The target was an HPt domain-containing protein from Rhodospirillales.

Target sequence: MDRDVSAIEAQIQAKLRDSFLASAQERLDLSINAFEEFVAERGEDALDAVARANHDLKGMGDSFGFPSITLIAMRIEEVLKSSPAGEPGPAQGLRECFQLMNSILAEGTDPGVEATAQQLG

Starting binder sequence: SEKEKRIKEIKAQEFDVESALFMINMAIKLLKEVVEFLKEVEEELDEDEKDLEEYVEDLEKSLEDMIKALKPFRKAKRARLAILNKELEEVENQ

Structure prediction before any mutation:
């Protein structure tokens, strides 16, 4: 009896996790595309789109058990606020954040906040 | 400078409202997806699975009630955003 309820609950958890991963990937893809558009054309709208996508990812990560996504999104927000994002150094830093976020979403498992913080430097 | 400060404040408020709307819409989307899954489970239950059927029906109803409770908040946030857009247009035209 409890096993049957537990199986349904596990299926719900899997569905929520898969839906989160798909939604987070979509937001990340939007962020990456907007950032490359900003680098190419320096449009203020493109940079606003990056900020919007990462603010959403920050809220999503903690809510769905991926605190590393929130941590990376916070680093991205920090760079956007304190640096000219088009400069080679900040731009490379942002691309490294996007790559790390991509790998976490592709793996579908959060590596832990400590490990992620270490990779972010 | 006074106009620039007002524009910045309105845009900051719009950013916050838009973030809340994103989270509300995502919550509603996920709740609807779970409800659809539960309807599929319910269709597959045998006549002998009364206890499980009651669990599924009770959960489905609870999730539908949560969706209904979220919709007024979504409507209020959409209305707030419309007001902020009008305020921004008025300030920018001065």
């Amino acid at each position: 009896m409890d096993r049957d309820v537990s199986a349904i609950e596990a299926q719900i958890q899997a569905k929520l996790r898969d839906s989160f991963l798909a939604s987070a990937q979509e937001r990340l893809d939007l962020s990456i595309n907007a950032f490359e558009e900003f680098v190419a054309e320096r449009g203020e709208d493109a940079l606003d789109a990056v900020a919007r996508a990462n603010h959403d990812l920050k809220g999503m990560g903690d809510s769905f058990g991926f605190p590393s996504i929130t941590l990376i999104a916070m680093r991205i927000e920090e760079v956007l606020k304190s640096s000219p994002a088009g400069e080679p150094g900040p731009a490379q830093g942002l691309r490294e954040c996007f790559q790390l976020m991509n790998s976490i979403l592709a793996e579908g498992t959060d590596p832990g906040v400590e490990a992620t913080a270490q990779q972010l430097g | 400078s006074e106009k620039e400060k007002r524009i910045k404040e309105i845009k900051a408020q719009e950013f916050d409202v838009e973030s809340a709307l994103f989270m509300i819409n995502m919550a509603i989307k996920l709740l609807k997806e779970v409800v659809e899954f539960l309807k599929e489970v319910e269709e597959e239950l045998d006549e002998d699975e009364k206890d499980l059927e009651e669990y599924v029906e009770d959960l489905e109803k609870s999730l539908e009630d949560m969706i209904k409770a979220l919709k007024p908040f979504r409507k209020a946030k959409r209305a707030r955003l419309a007001i902020l857009n009008k305020e921004l247009e008025e300030v920018e035209n001065q």

All structures and binding effects here were predicted by building and scoring models, not measured.

The first step changed the binder's phenylalanine 15 to leucine, phenylalanine 37 to methionine and leucine 52 to lysine. On the first helix, Phe15 had rested against the target's Ala51, Arg52 and His55, and Phe37 against its Gln11, Ile12 and Lys15. Leu52, on the second helix, had covered target Asp4, Val5 and Ile8. Predicted binding was much weaker. Each replacement reached less of the target, with lysine keeping only Asp4, so lost nonpolar packing probably outweighed the contacts gained elsewhere.

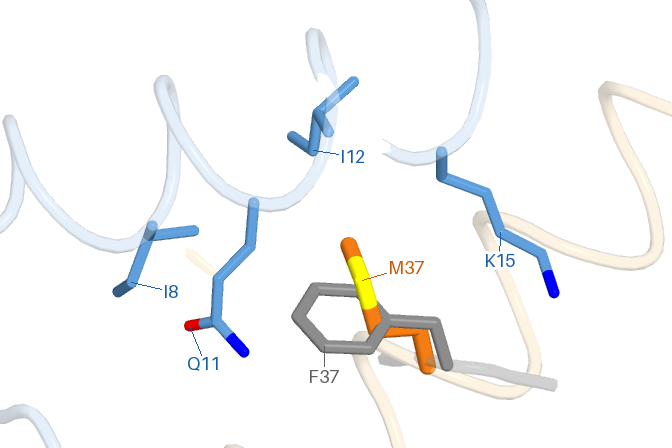
Phenylalanine 37 to methionine near target Gln11, Ile12 and Lys15, with the old side chain gray, the new one orange and the target blue. In every panel, a dashed line is a polar contact in that particular model; the text goes by what most predictions agree on, which may be fewer bonds.

Returning to the starting design, step two changed phenylalanine 15 to tyrosine, glutamate 18 to proline and leucine 38 to histidine. Binder Phe15 and Glu18 had both met target Arg52, the latter through a salt bridge, while Leu38 grazed target Ile8 and Ile12. The variant was far inferior by the score. It could not be placed reliably, perhaps because proline both removes the charge and disrupts a helix.

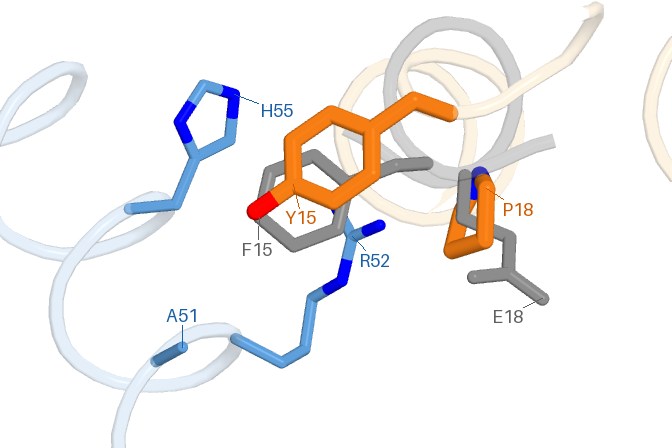
Phenylalanine 15 to tyrosine and glutamate 18 to proline beside target Ala51, Arg52 and His55.

Step three changed glutamate 18 to phenylalanine, leucine 38 to glutamate and valine 56 to alanine. Glu18 had paired with target Arg52, and the other two had lain at the edge of target Ile8. This design underperformed badly in silico. Its position on the target was uncertain, though losing the salt bridge and putting a charge near nonpolar surface were plausible causes.

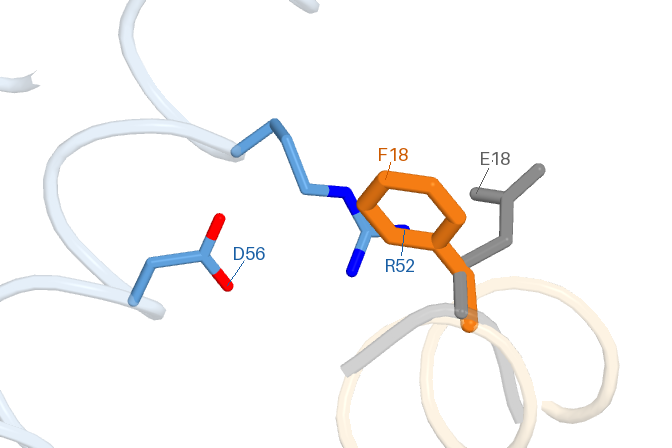
Glutamate 18 to phenylalanine near target Arg52 and Asp56, overlaid on the earlier design's pose.

Next came serine 19 to asparagine, lysine 29 to valine and glutamate 33 to arginine. Binder Ser19 had hydrogen-bonded to target Arg52 and His55, Lys29 had brushed target Ser23, and Glu33 had bonded to the target's own Ser19. The modelled interaction got much weaker. Arginine kept its predecessor's bond, but asparagine held only His55, possibly being too large for the site.

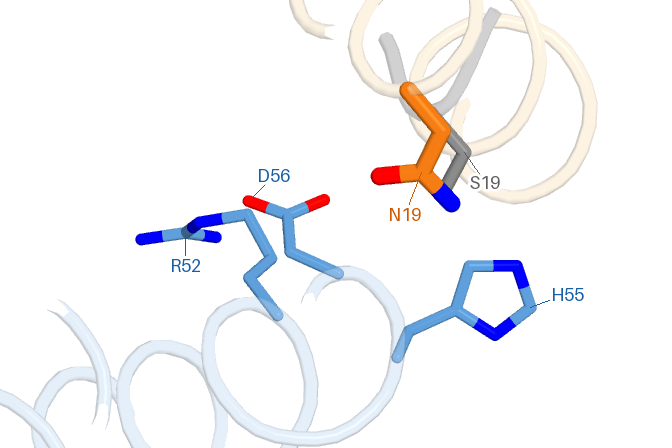
Serine 19 to asparagine among target Arg52, His55 and Asp56.

Step five changed phenylalanine 22 to glutamate, glutamate 33 to aspartate and leucine 52 to glutamine. Phe22 had lain across target Arg27, Asp56 and Met60, Glu33 had bonded to target Ser19, and Leu52 had covered target Val5 and Ile8. The changes were expected to reduce affinity sharply. Glu22 formed a salt bridge with Arg27, but left Met60 and likely suffered repulsion from Asp56. The shorter Asp33 lost its hydrogen bond, and Gln52 gave up Val5.

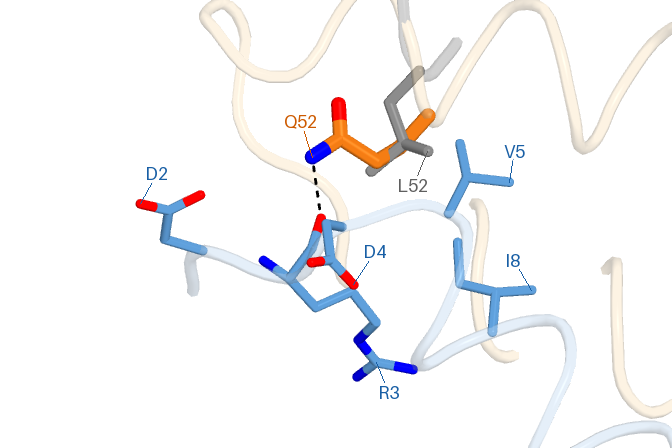
Leucine 52 to glutamine beside target Arg3, Asp4, Val5 and Ile8.

Step six changed glutamate 14 to isoleucine, alanine 27 to histidine and leucine 30 to phenylalanine, all on the first helix. Glu14 had skimmed target Arg52, Ala27 had no lasting partner, and Leu30 had sat against target Leu16, Ser19 and Phe64. The variant outperformed the start in silico and became the running best. Both new rings met target Phe64, and Phe30 also reached target Phe20, while Ile14 stayed peripheral. Fuller coverage of this aromatic patch probably helped, although no change was tested alone.

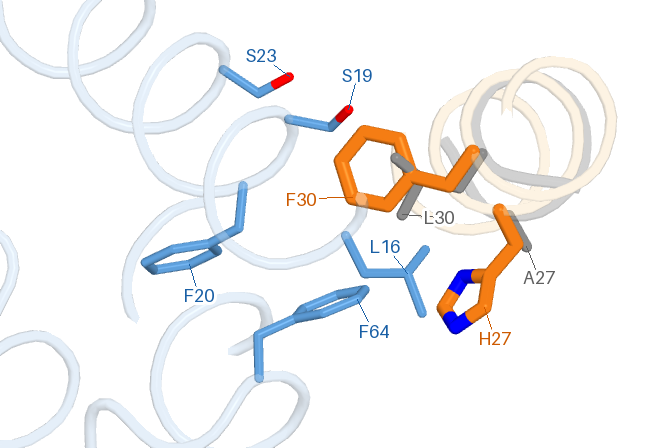
Leucine 30 to phenylalanine and alanine 27 to histidine near target Leu16, Phe20 and Phe64.

On that design, step seven changed glutamate 44 to glutamine, leucine 52 to lysine and tyrosine 55 to arginine. Glu44 had made a backbone hydrogen bond with target Arg3, Leu52 had spanned target Arg3, Asp4, Val5 and Ile8, and Tyr55 had touched target Val5 and bonded to Glu9. The result was greatly inferior by the score. Lys52 gained a salt bridge to Asp4, apparently poor compensation for leaving Val5. The bonds to Arg3 and Glu9 also disappeared.

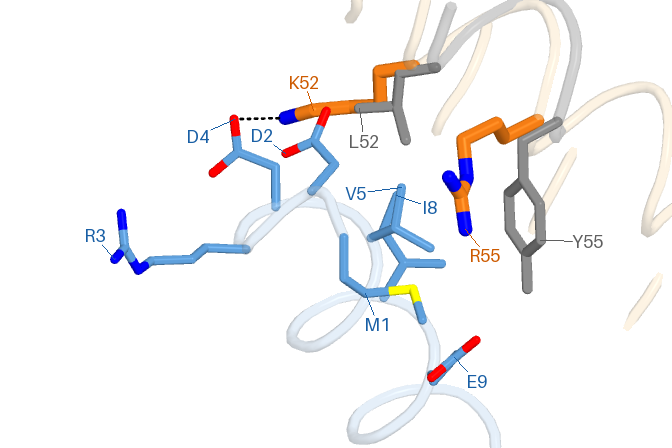
Leucine 52 to lysine and tyrosine 55 to arginine near target Asp4, Val5, Ile8 and Glu9.

Step eight changed serine 19 to glutamate, phenylalanine 37 to glutamate and, in a loop, glutamate 49 to phenylalanine. These binder residues had engaged the target's Arg52 and His55, its Ile12 patch and its Arg3, respectively. Predicted binding was far weaker than for the running best. No dependable complex emerged, but new charges facing the target's nonpolar Ile12 and acidic Asp56 may have been costly.

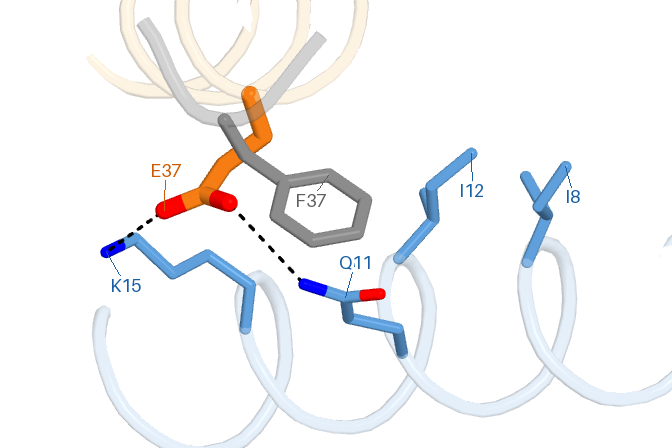
Phenylalanine 37 to glutamate by target Gln11, Ile12 and Lys15.

Step nine changed serine 19 to lysine, glutamate 33 to leucine and aspartate 46 to isoleucine. The first two had supplied hydrogen bonds, to target Arg52 and His55 and to target Ser19, while Asp46 hardly reached target Arg3. The modelled interaction got weaker. Lys19 merely leaned on His55 and Leu33 on target Lys15, and binder Phe15 lost its backbone bond to Arg52. A long side chain at 19 may have held the helix away.

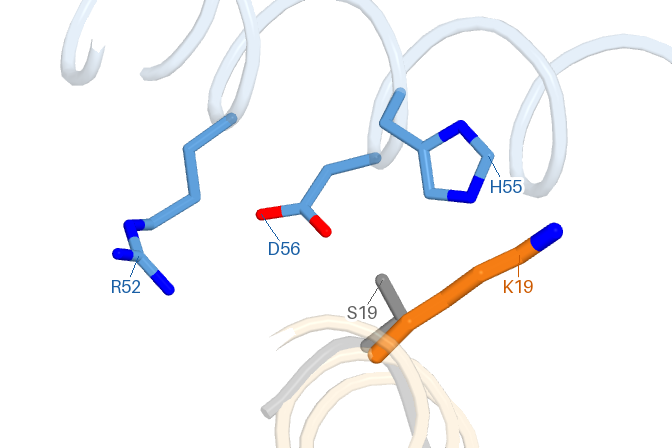
Serine 19 to lysine near target Arg52, His55 and Asp56.

Step ten changed phenylalanine 15 to glutamine, glutamate 18 to glutamine and glutamate 49 to aspartate. The ring had covered target Ala51, Arg52 and His55, and the glutamates had paired with target Arg52 and Arg3. The design underperformed the running best in silico. All three replacements largely lost touch with the target, suggesting that neutral amides could not replace the ring and charge around Arg52.

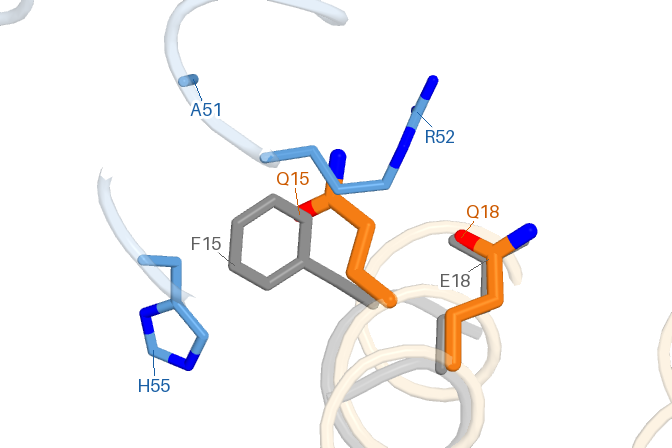
Phenylalanine 15 to glutamine and glutamate 18 to glutamine beside target Ala51, Arg52 and His55.

Step eleven changed serine 19 to glycine, methionine 26 to leucine and valine 34 to isoleucine. Ser19 had bonded to target Arg52 and His55, Met26 had contacted target Met60 and Phe64, and Val34 had met target Ile12 and Leu16. Together the changes were expected to enhance affinity, and all were carried into a new running best. The contacts did not explain the gain: Gly19 lost the hydrogen bonds, Leu26 kept the same partners and Ile34 held only Ile12. Glycine may have allowed a closer fit.

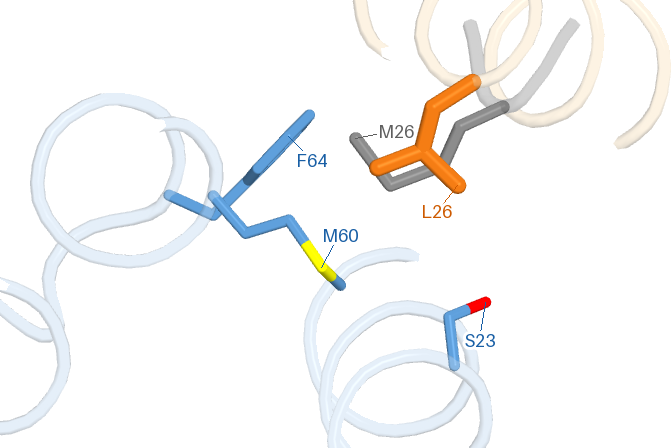
Methionine 26 to leucine near target Ser23, Met60 and Phe64.

Step twelve changed aspartate 16 to methionine, methionine 23 to leucine and glutamate 49 to aspartate. Asp16 had no regular partner, Met23 had rested on target Gly59 and Met60, and Glu49 had paired with target Arg3. The score was about level, so the running best stayed. Met16 reached target His55 and binder Glu44 took over the Arg3 salt bridge, perhaps offsetting Leu23's loss of Met60.

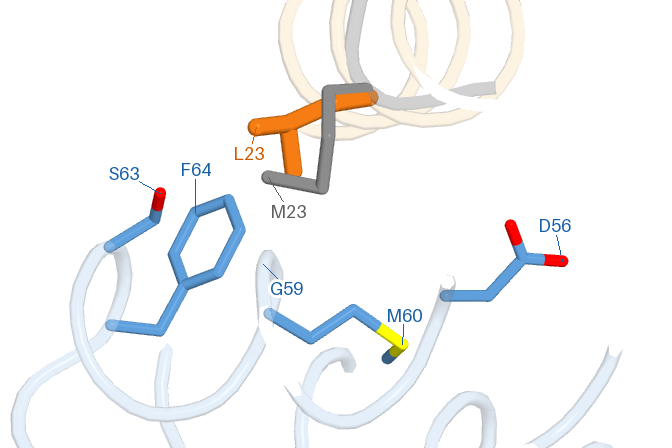
Methionine 23 to leucine beside target Gly59 and Met60.

Step thirteen combined methionine 23 to leucine and glutamate 49 to aspartate with lysine 50 to threonine, at a second-helix position clear of the target. Predicted binding was essentially unchanged, and nothing was kept. Leu23 again lost target Met60, and this time the salt bridge to target Arg3 went unreplaced, suggesting that neither contact mattered much.

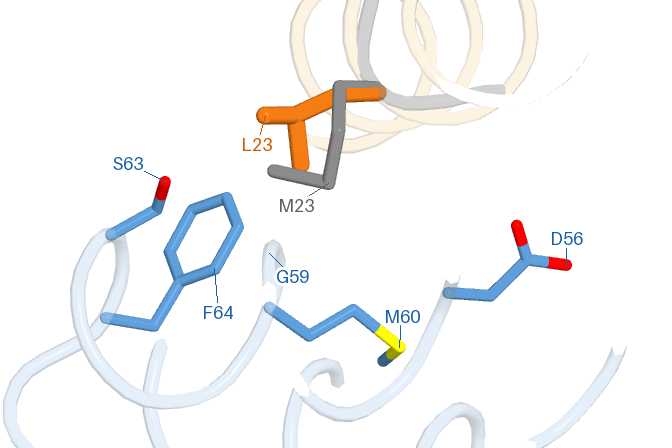
Methionine 23 to leucine near target Asp56, Gly59 and Met60.

Step fourteen changed phenylalanine 22 to glutamate, isoleucine 34 to tyrosine and tyrosine 55 to histidine. Their main target partners had been Arg27, Asp56 and Met60 for Phe22, Ile12 for Ile34, and Val5 and Glu9 for Tyr55. The modelled interaction weakened greatly. Tyr34 retained Ile12, but binder His55 lost the Glu9 bond. Glu22 again traded Met60 for a salt bridge beside the like-charged Asp56, probably a poor exchange.

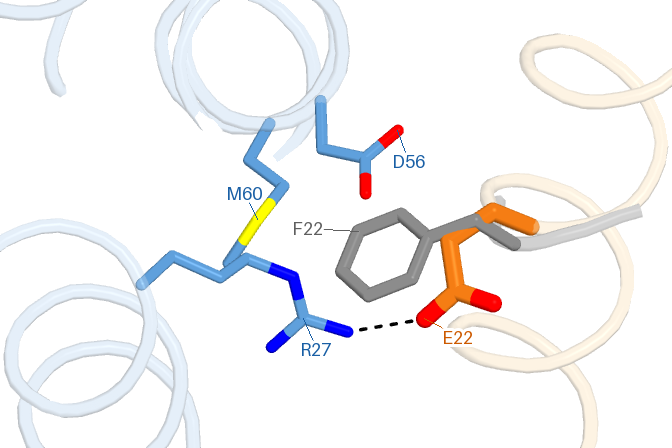
Phenylalanine 22 to glutamate among target Arg27, Asp56 and Met60.

Step fifteen changed glycine 19 to valine, lysine 29 to asparagine and tyrosine 55 to valine. Gly19 had sat just off target Arg52, His55 and Asp56, Lys29 had grazed target Ser23, and Tyr55 had engaged target Val5 and Glu9. The variant was far inferior by the score. No trustworthy arrangement was found, though branched valine may have crowded position 19, and at 55 it lacked tyrosine's hydroxyl.

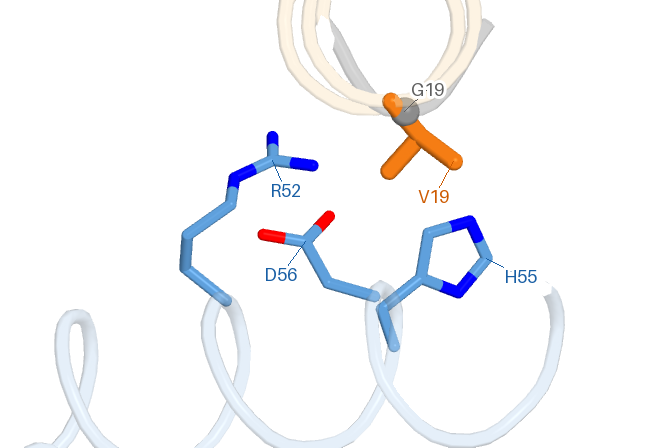
Glycine 19 to valine near target Arg52, His55 and Asp56, overlaid on the earlier design's pose.

Step sixteen changed isoleucine 10 to leucine, methionine 23 to leucine and glutamate 49 to aspartate. Ile10 had stayed clear of the target, while the others had met its Gly59 and Met60 and its Arg3. The design performed about equally in silico and was not adopted. Leu23 kept both partners, Leu10 found none and Asp49 missed Arg3, whose salt bridge again seemed dispensable.

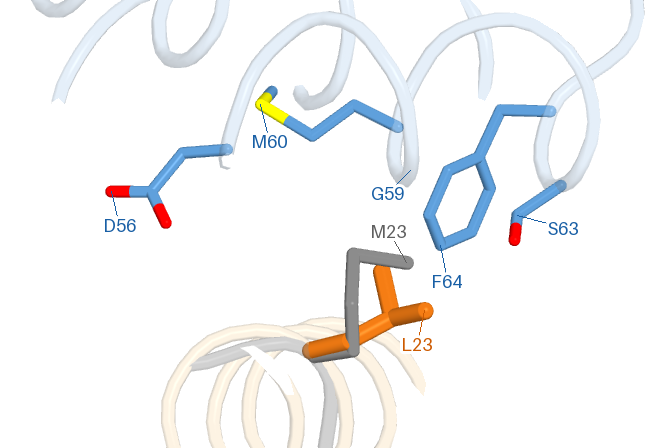
Methionine 23 to leucine against target Gly59, Met60 and Phe64.

The overall best was the design from step eleven, carrying Ile14, Gly19, Leu26, His27, Phe30 and Ile34. Its modelled interface was confident, and its predicted binding much stronger than the start's.

Final binder sequence: SEKEKRIKEIKAQIFDVEGALFMINLHIKFLKEIVEFLKEVEEELDEDEKDLEEYVEDLEKSLEDMIKALKPFRKAKRARLAILNKELEEVENQ

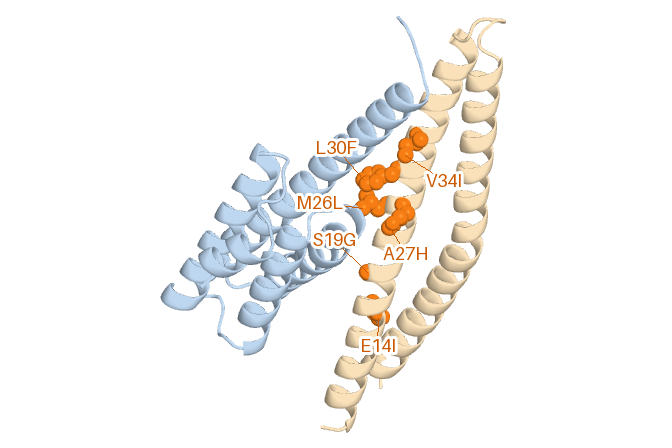
The final complex, with the target pale blue, the binder pale orange and side chains that differ from the start as orange spheres.

Although every change came in a group, the predictions favored a long nonpolar face on the binder's first helix. This comprised phenylalanine at 15 against target Ala51, Arg52 and His55, at 22 over Met60, at 30 by Phe20 and Phe64, and at 37 on Ile12, supported by binder Leu26, His27 and Ile34. On the second helix they favored Leu52 over target Val5 and Ile8, and Tyr55 bonded to target Glu9. Binder Glu18 and Glu33 were best kept for target Arg52 and Ser19, whereas positions 23 and 49 tolerated conservative changes. The predictions argued against anything larger than serine at 19, proline within the contact helix, and charged or polar replacements at 22, 37 or 52, even where these offered a new salt bridge.